# Reading the interface of a minibinder and a replication-relaxation protein

The binder covers a strongly basic surface on its target, a bacterial replication-relaxation family protein. Arginines and a lysine project from helices around an exposed isoleucine, flanked by a loop and the target's N-terminal tail.

Target sequence: MLSNHAKCSHRDKELFRLLESHGALSTDQIKFLLFPSTCLRIVQRRLKKLTESGRIRRERISIDEPYYYYATKKPGQLEHVLGVSWIYTWVRLSLNDSISLHNFDREVTYKTLRPDAFIGVKGTWSNLFTFFFAEFDIIESGHDFGEKVKRYCEYFSSGAYLNQWWVPLAKRFPIIRVVTTGNVKKLGERIARANTHNLEFQVFSLKQVKEECINGTGSSRSLRA

Starting minibinder, 91 residues: MSREEKKKEFVKLYRELMKVLEEVDKNGEEGFEENMEKMVEILLKILELGDEETQKEIKEDYNFNDFESILELMVDLLAIVFEIEEEEKKK

The predicted pose of the binder on its target:
Amino acid sequence: MLSNHAKCSHRDKELFRLLESHGALSTDQIKFLLFPSTCLRIVQRRLKKLTESGRIRRERISIDEPYYYYATKKPGQLEHVLGVSWIYTWVRLSLNDSISLHNFDREVTYKTLRPDAFIGVKGTWSNLFTFFFAEFDIIESGHDFGEKVKRYCEYFSSGAYLNQWWVPLAKRFPIIRVVTTGNVKKLGERIARANTHNLEFQVFSLKQVKEECINGTGSSRSLRA
Amino acid sequence: MSREEKKKEFVKLYRELMKVLEEVDKNGEEGFEENMEKMVEILLKILELGDEETQKEIKEDYNFNDFESILELMVDLLAIVFEIEEEEKKK
């Protein structure tokens, strides 16, 4: 039993897979997803050991900021990559025995629409699907999110979505989940003014997402299949 | 003690060890020596679950008077916890 001390674990291998598929994860995300029962200091030291051995890489923006980890290549647009990976973490922590994650497709393109992610959640016993488009909005980017809302409305009203694989499984047009670094109320008002087709937008702050992940609850009511 | 009983005791002791470490992280310098003594006591109980050769090897490879070395041992023991957890999933 104790003679196995220092071996690479299955969770280390899953970490490598997640870093490749999501680009980057922060320390807290890694703990939540892979090491939930392990205290933070031990997770940090394991990650340091993996970094020193060359299995993963890490950086931080400043001495006062936590590390983020990536596999072999540092992602471009780190804030956006981490933001979308927080959406993934949030979805994973929202799952329970009644719902499972069917897909989390990053950076998909649907004609003129480029959601940051497309997410499918399946009821374990009902076989009913709920689909989401996910957007990570960085207030400092200067982009007008109202234009993105118009693109969603055009995608819906034109019927361009109707040939997608998920349409026969869907009860409705996907809910558009928006996570912002900015003011939720202001963004919600901007969305409402541009939402000519009454699509369902749900707006959250990145702070809310992180807090829900810390509390281990995730909003299961938003993911109901 | 059976092999299955040793696995359960190992996980229990490891969780106790993590709780003491969390107290160290909360309290900083307050009670550090007392908490470090508790961590060493728990680690020695964990070592008793292994054979004598393994116990000797670990005591030679790690410095139980050095907090950083104790943390390194905790990290190295983590793989055993995960292996036990994977075995439980297959049942």

The binder's helix 4 runs across the target's Ile42, Arg45, Arg46 and Lys49 and continues to its Ser9, His10 and Arg11. Helix 1 meets the target's Thr38, Cys39 and Arg41, while the tail residue Leu2 rests against helices 1, 3 and 4.

All structures here, and all verdicts on binding, are computed rather than measured. Each trial swaps binder residues in the current lead, the best design so far.

## Trial 1: Met18 to Asn

As long as Met18 to Asn is included, the binder is predicted to outbind the starting design. On helix 1, methionine rests against the target's Thr38 and Cys39. Asparagine keeps those contacts and adds a hydrogen bond to the Cys39 backbone. Loops often leave backbone groups available to a short polar side chain, which plausibly explains the gain. Binder Leu78 also picks up the target's Ile42 and Arg46. Asn18 is carried forward.

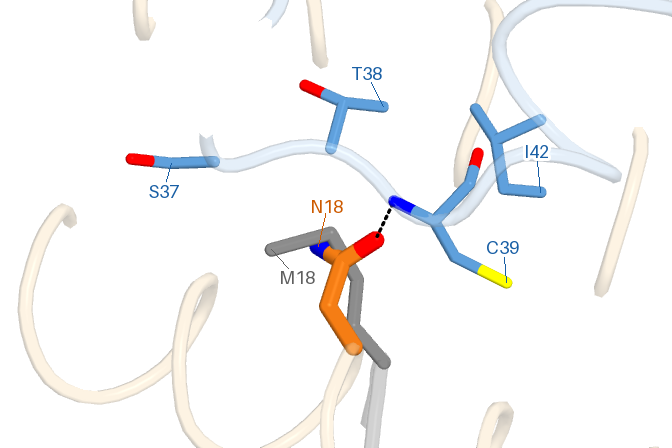
Met18 to Asn beside target Thr38 and Cys39, with the old side chain gray, the new one orange and target residues blue. Throughout, dashed lines are the polar contacts of just the one model drawn; a bond that most other predictions lack is treated as absent in the text.

## Trial 2: Asp25 to Pro, Leu47 to Gly, Leu78 to Pro, Ala79 to Arg

When these four swaps enter the current lead, predicted binding is greatly weakened. Binder Asp25 had formed a salt bridge with target Arg41, and Leu78 had leaned on target Ile42 and Arg46. The variant cannot be placed reliably, so its contacts are unknown. Proline and glycine tend to destabilize helices, so the fold itself may suffer.

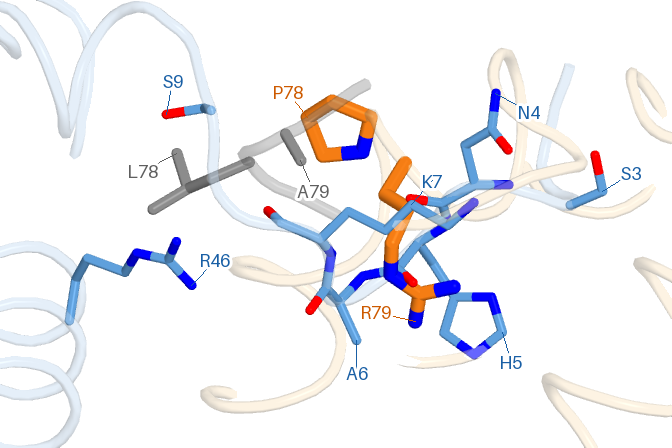
Ala79 to Arg and Leu78 to Pro, laid onto the earlier pose near target Asn4, Lys7, Ser9 and Arg46.

## Trial 3: Leu71 to Tyr, Val75 to Ile, Leu77 to Met, Glu86 to Thr

Following these helix 4 swaps, the target is expected to be bound far worse than by the current lead. The lead's Leu71 and Val75 both cover target Ile42 and Arg45. Larger side chains may crowd that patch, but no dependable arrangement emerges, and no single swap can be blamed.

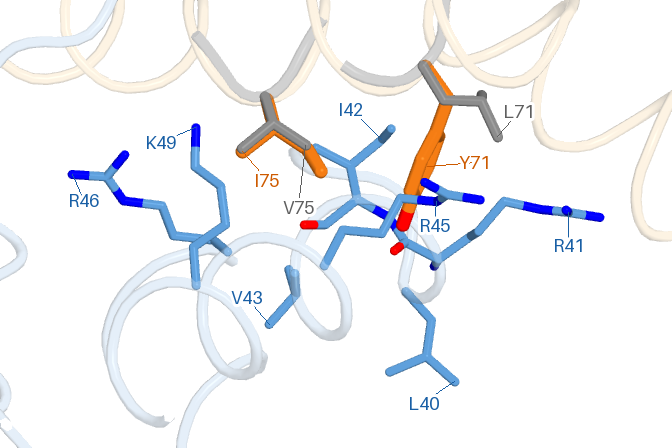
Val75 to Ile and Leu71 to Tyr, superimposed on the earlier pose beside target Arg41, Ile42, Arg45 and Arg46.

## Trial 4: Glu22 to Lys, Tyr62 to Phe, Phe67 to Leu, Ile84 to Val

In this variant, modelled recognition of the target is much poorer than in the current lead. Binder Glu22 had touched target Cys39, and binder Tyr62 had touched target His5. With the new complex uncertain, one can only suspect that trading an acid for lysine suits this basic surface badly.

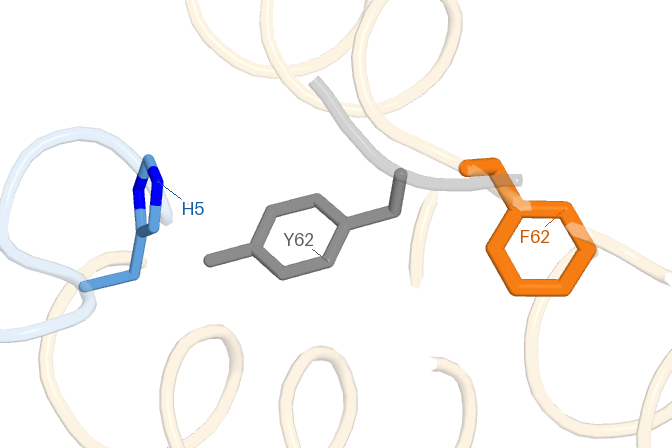
Tyr62 to Phe, laid onto the earlier pose next to target His5.

## Trial 5: Tyr62 to Val, Phe67 to Tyr, Leu71 to Met, Asp76 to Leu

If the binder takes these four swaps, it is predicted to bind much less strongly. Its Tyr67 gains a hydrogen bond to target Arg41, but Val62 leaves target His5, and Met71 gives up target Arg41 and Ile42, keeping only Arg45. Binder Leu76 touches target Leu2, where aspartate had a salt bridge to Lys49 and a backbone hydrogen bond with Ala6. Together, the losses seem to outweigh the additions.

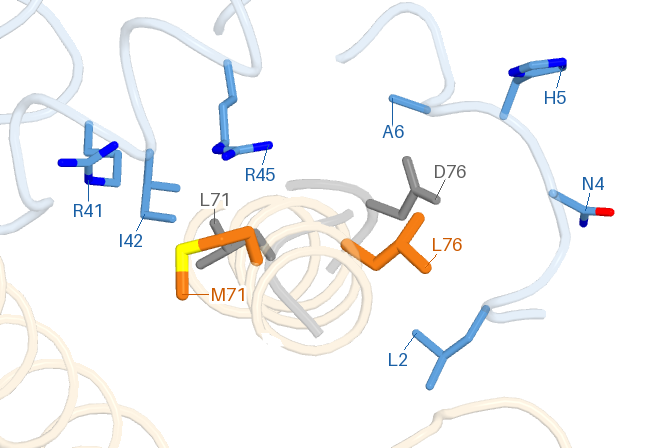
Leu71 to Met and Asp76 to Leu, with target Leu2, Ala6, Arg41, Ile42 and Arg45.

## Trial 6: Glu83 to Asp

As long as Glu83 to Asp is included, the binder is expected to underperform the current lead. Near the end of helix 4, glutamate only grazes target Asn4, whereas aspartate forms a salt bridge with target Arg11. However, binder Glu85 loses its own bridge to that arginine, and Leu78 comes off target Ile42. The new ion pair apparently just replaces an existing one, at some cost in packing.

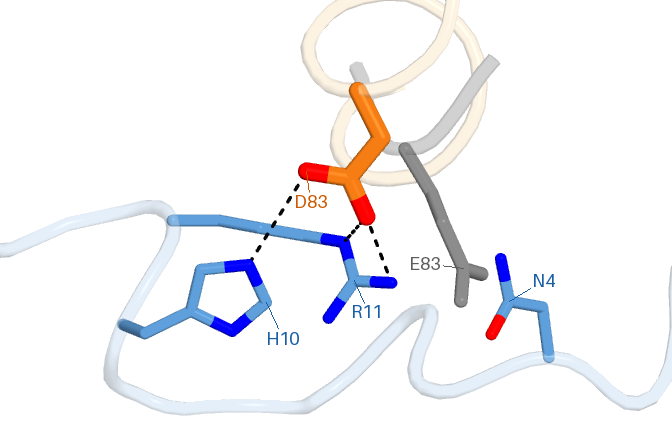
Glu83 to Asp near target Asn4, His10 and Arg11.

## Trial 7: Leu49 to Phe

When Leu49 to Phe is introduced, computed binding is essentially unchanged. This helix 2 leucine lies against target Met1, while phenylalanine merely brushes Met1 and Leu2, and binder Ile80 regains a contact with target Asn4. Such small rearrangements along the tail may matter little. The lead keeps Leu49.

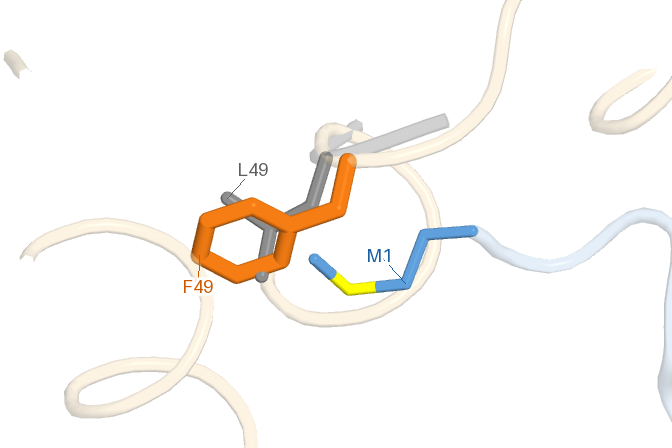
Leu49 to Phe beside target Met1.

## Trial 8: Tyr62 to Ala, Ile80 to Thr, Phe82 to Tyr, Glu86 to Phe

Following these swaps, the target is predicted to be bound far worse than by the current lead. Binder Tyr62 and Ile80 had held the target's tail, Phe82 had met target Ser9, Arg11 and Phe35, and Glu86 had met target His10. Reduced packing against the tail could contribute, but the variant's placement is too uncertain to tell.

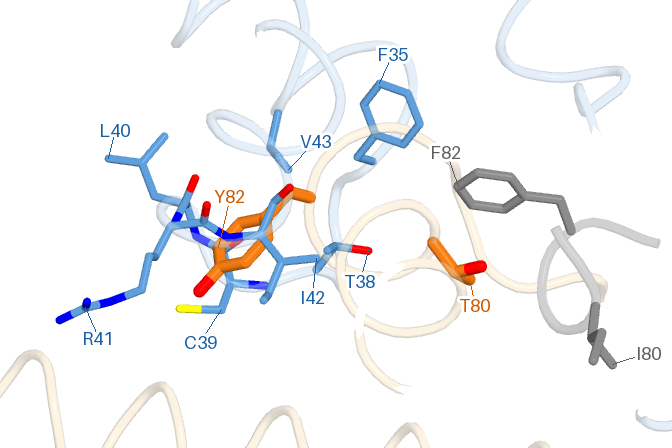
Phe82 to Tyr and Ile80 to Thr, overlaid on the earlier pose, with target Phe35, Thr38 and Ile42.

## Trial 9: Leu71 to Trp

In the Leu71 to Trp variant, predicted recognition is far poorer than in the current lead. From helix 4, leucine fits against target Ile42, Arg41 and Arg45; arginine's hydrocarbon stem offers packing surface despite its charged tip. Tryptophan alone leaves no convincing complex, suggesting that its rigid double ring is too large here.

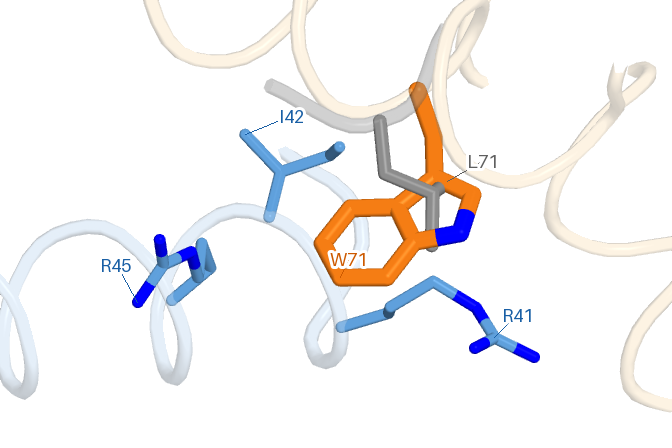
Leu71 to Trp among target Arg41, Ile42 and Arg45.

## Trial 10: Ala79 to Tyr

If the binder takes Ala79 to Tyr, it is expected to bind about as strongly. This helix 4 alanine hardly reaches the target. Tyrosine lies along target Lys7, Cys8 and Ser9 and hydrogen-bonds to the Lys7 backbone, while binder Leu78 loses target Ile42. The effects may cancel, a reminder that added contacts need not improve a design. The swap is not kept.

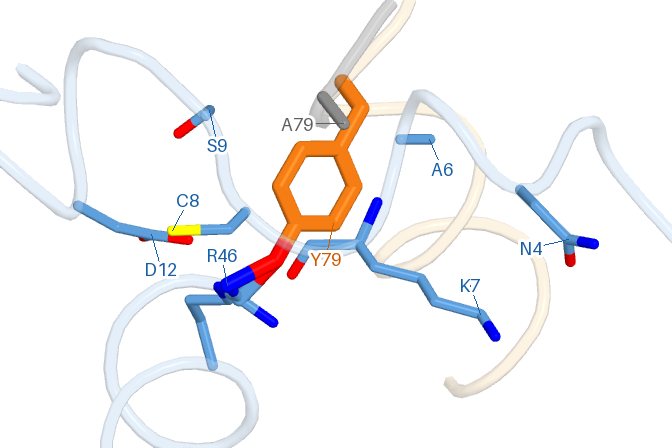
Ala79 to Tyr alongside target Lys7, Cys8 and Ser9.

## Trial 11: Phe10 to Val, Asn18 to Leu, Thr54 to Val, Met74 to Phe

With these swaps included, the binder is predicted to fall far below the current lead. Leucine cannot reproduce Asn18's hydrogen bond to target Cys39. Valine is smaller than Phe10, which covered target Met1 and Leu2, and phenylalanine is stiffer than Met74, which met target Ile42. Any of these might matter, and there is no trustworthy structure to decide.

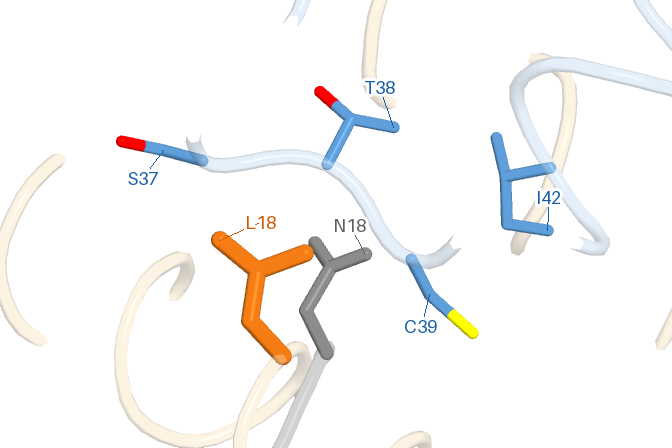
Asn18 to Leu, laid onto the earlier pose by target Thr38 and Cys39.

## Trial 12: Phe67 to Trp, Val75 to Leu, Leu78 to Asn, Ala79 to Trp

When these swaps are introduced into helix 4, modelled binding drops sharply. The lead's Val75 and Leu78 both contact target Ile42 and Arg46. Enlarging one and making the other polar could spoil that fit, as could the bulky tryptophans, although the variant's contacts remain unresolved.

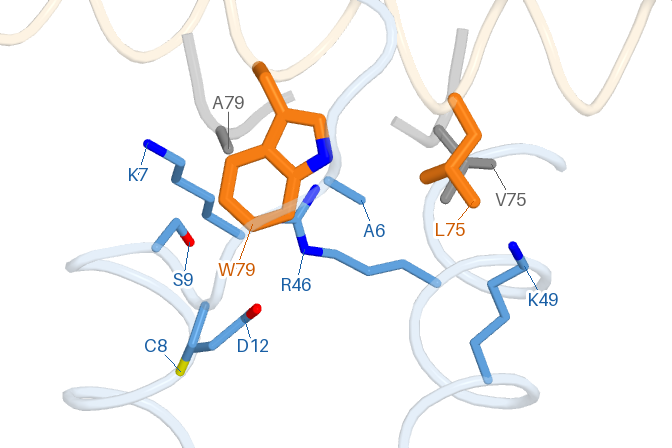
Val75 to Leu and Ala79 to Trp near target Lys7, Ser9, Arg46 and Lys49.

## Trial 13: Phe82 to Ser

Following Phe82 to Ser, the target is predicted to be bound far better than by the current lead. Phenylalanine touches target Ser9, Arg11 and Phe35, and serine retains only Arg11. Other binder residues make up ground: Leu78 reaches target Phe35 while leaving Ile42, Glu83 reaches target Ser9, and Lys7 reaches target Met1. The ring may have been keeping helix 4 from settling against the surface. Ser82 joins Asn18 in the lead.

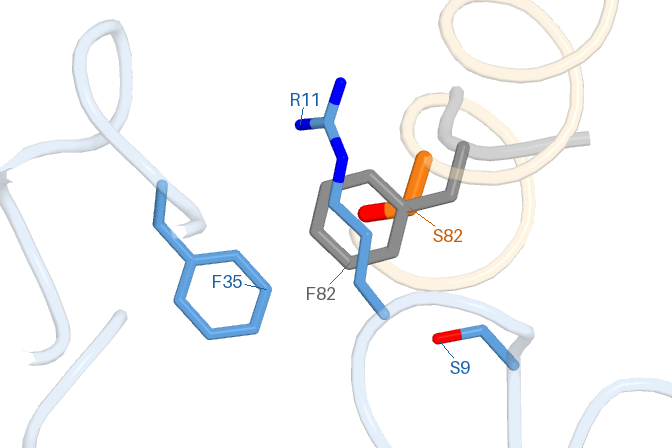
Phe82 to Ser facing target Ser9, Arg11 and Phe35.

## Trial 14: Thr54 to Ser, Ala79 to Pro, Glu83 to Asp, Glu86 to Asp

In this variant, computed recognition improves over the current lead. Binder position 86 shifts from target His10 to a salt bridge with Arg11. Asp83 preserves glutamate's contacts with target Ser9 and the His10 backbone, though a further hydrogen bond to His10 goes. Binder Ser54 releases target Leu2, and Pro79 only skims the target, where alanine had touched Ala6.

The new salt bridge is a plausible contributor, but its effect is not isolated. Notice that Glu83 to Asp was unfavorable alone with Phe82 present, so its effect may depend on its neighbors. All four swaps are carried forward.

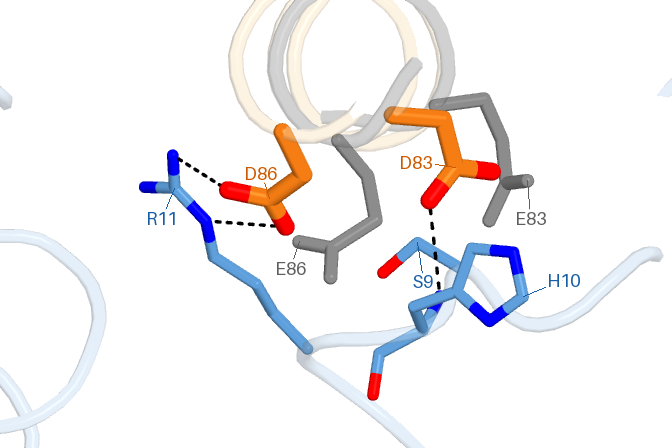
Glu83 to Asp and Glu86 to Asp beside target Ser9, His10 and Arg11.

## Trial 15: Leu71 to Gln, Met74 to Trp, Ser82 to Gln, Asp83 to Gln

If helix 4 takes these swaps, the binder is predicted to bind much less strongly. Its Gln71 and Gln82 hydrogen-bond to target Arg41 and Arg11 respectively, and Trp74 still meets target Ile42. Yet Gln83 lets go of target Ser9 and His10, and binder Glu85 loses its salt bridge to Arg11. The new hydrogen bonds may be too little compensation.

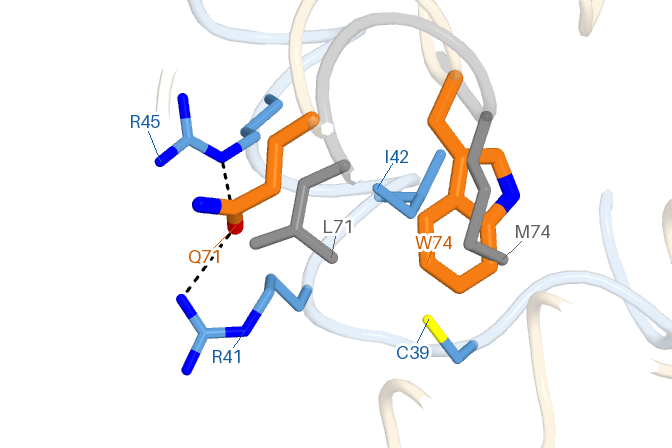
Leu71 to Gln and Met74 to Trp near target Arg41, Ile42 and Arg45.

## Trial 16: Asn18 to Leu, Leu21 to Trp, Glu72 to Asn, Leu77 to Gly

As long as these swaps are included, the binder is expected to trail the current lead by a wide margin. They remove the amide that bonds to target Cys39 and an acid that pairs with target Lys49, and add bulk where Leu21 met target Cys39 and Ile42. Glycine may also loosen helix 4. Without a credible bound arrangement, these causes cannot be separated.

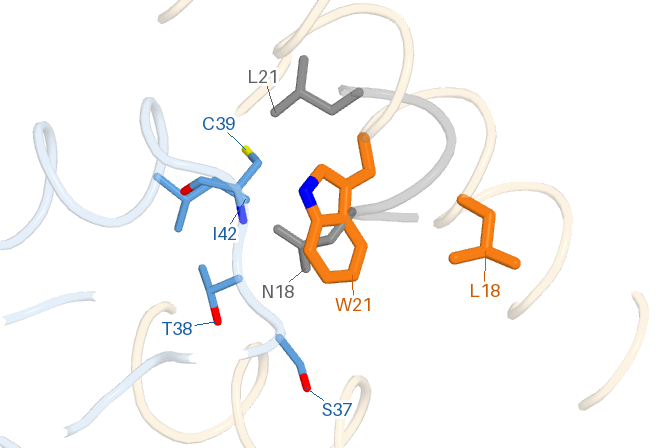
Leu21 to Trp and Asn18 to Leu by target Thr38, Cys39 and Ile42.

## Trial 17: Ser82 to Glu

When Ser82 to Glu is introduced, predicted binding is weakened. Glutamate keeps serine's contact with target Arg11, reaches Phe35 and hydrogen-bonds to Ser9, but it also approaches the target's negatively charged Asp12. Binder Asn18 meanwhile loses its packing against target Thr38 and Cys39. Repulsion and renewed bulk are both plausible costs, and the lead keeps Ser82.

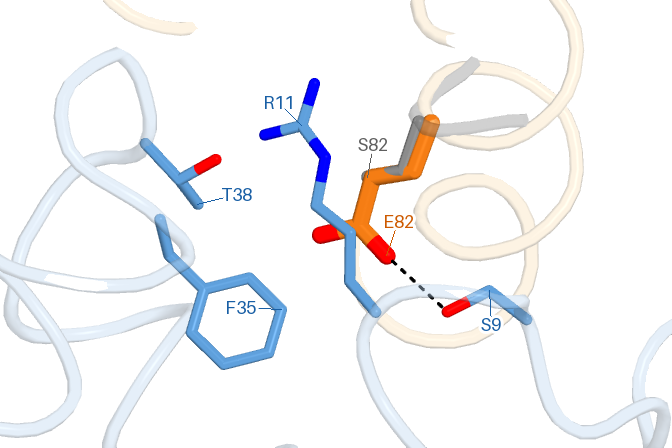
Ser82 to Glu with target Ser9, Arg11, Phe35 and Thr38.

## The resulting design and what the target wants

The best design comes from trial 14 and is predicted to bind far better than the start. It carries Asn18, Ser54, Pro79, Ser82, Asp83 and Asp86.

Final sequence: MSREEKKKEFVKLYRELNKVLEEVDKNGEEGFEENMEKMVEILLKILELGDEESQKEIKEDYNFNDFESILELMVDLLPIVSDIEDEEKKK

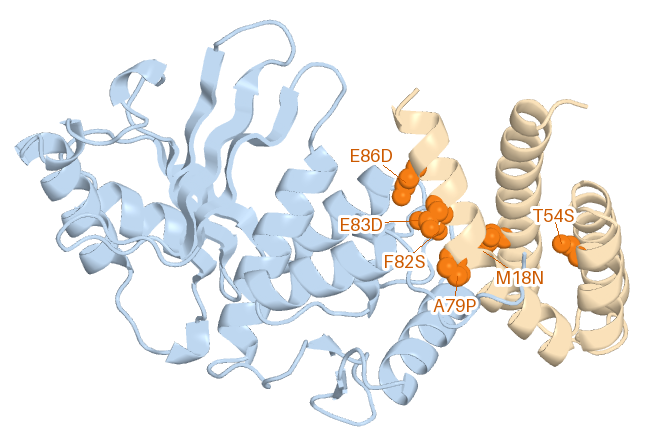
The whole final complex, with the target pale blue, the binder pale orange and side chains that differ from the start as orange spheres.

The predictions favor a center of moderately sized hydrophobic side chains. Binder Leu21, Met74 and Val75 surround target Ile42, with Leu71 against target Arg41 and Arg45, and Leu78 against target Phe35, Thr38 and Arg46. Around them, binder acids meet target bases: Asp25 with Arg41, Glu68 with Arg45, Glu72 and Asp76 with Lys49, and Glu85 and Asp86 with Arg11. Binder Ile58 and Ile80 hold the tail's Leu2. Most of these roles rest on the confidently modelled complex rather than on isolated swaps.

The clearest preferences are for asparagine at binder position 18, within reach of the target's Cys39 backbone, and a small serine at 82. The predictions argue against tryptophan at 71, a large or acidic residue at 82 and, less directly, combinations that disturb the hydrophobic center or strip away its surrounding acids. They favor weighing every new contact against what the rest of the interface gives up.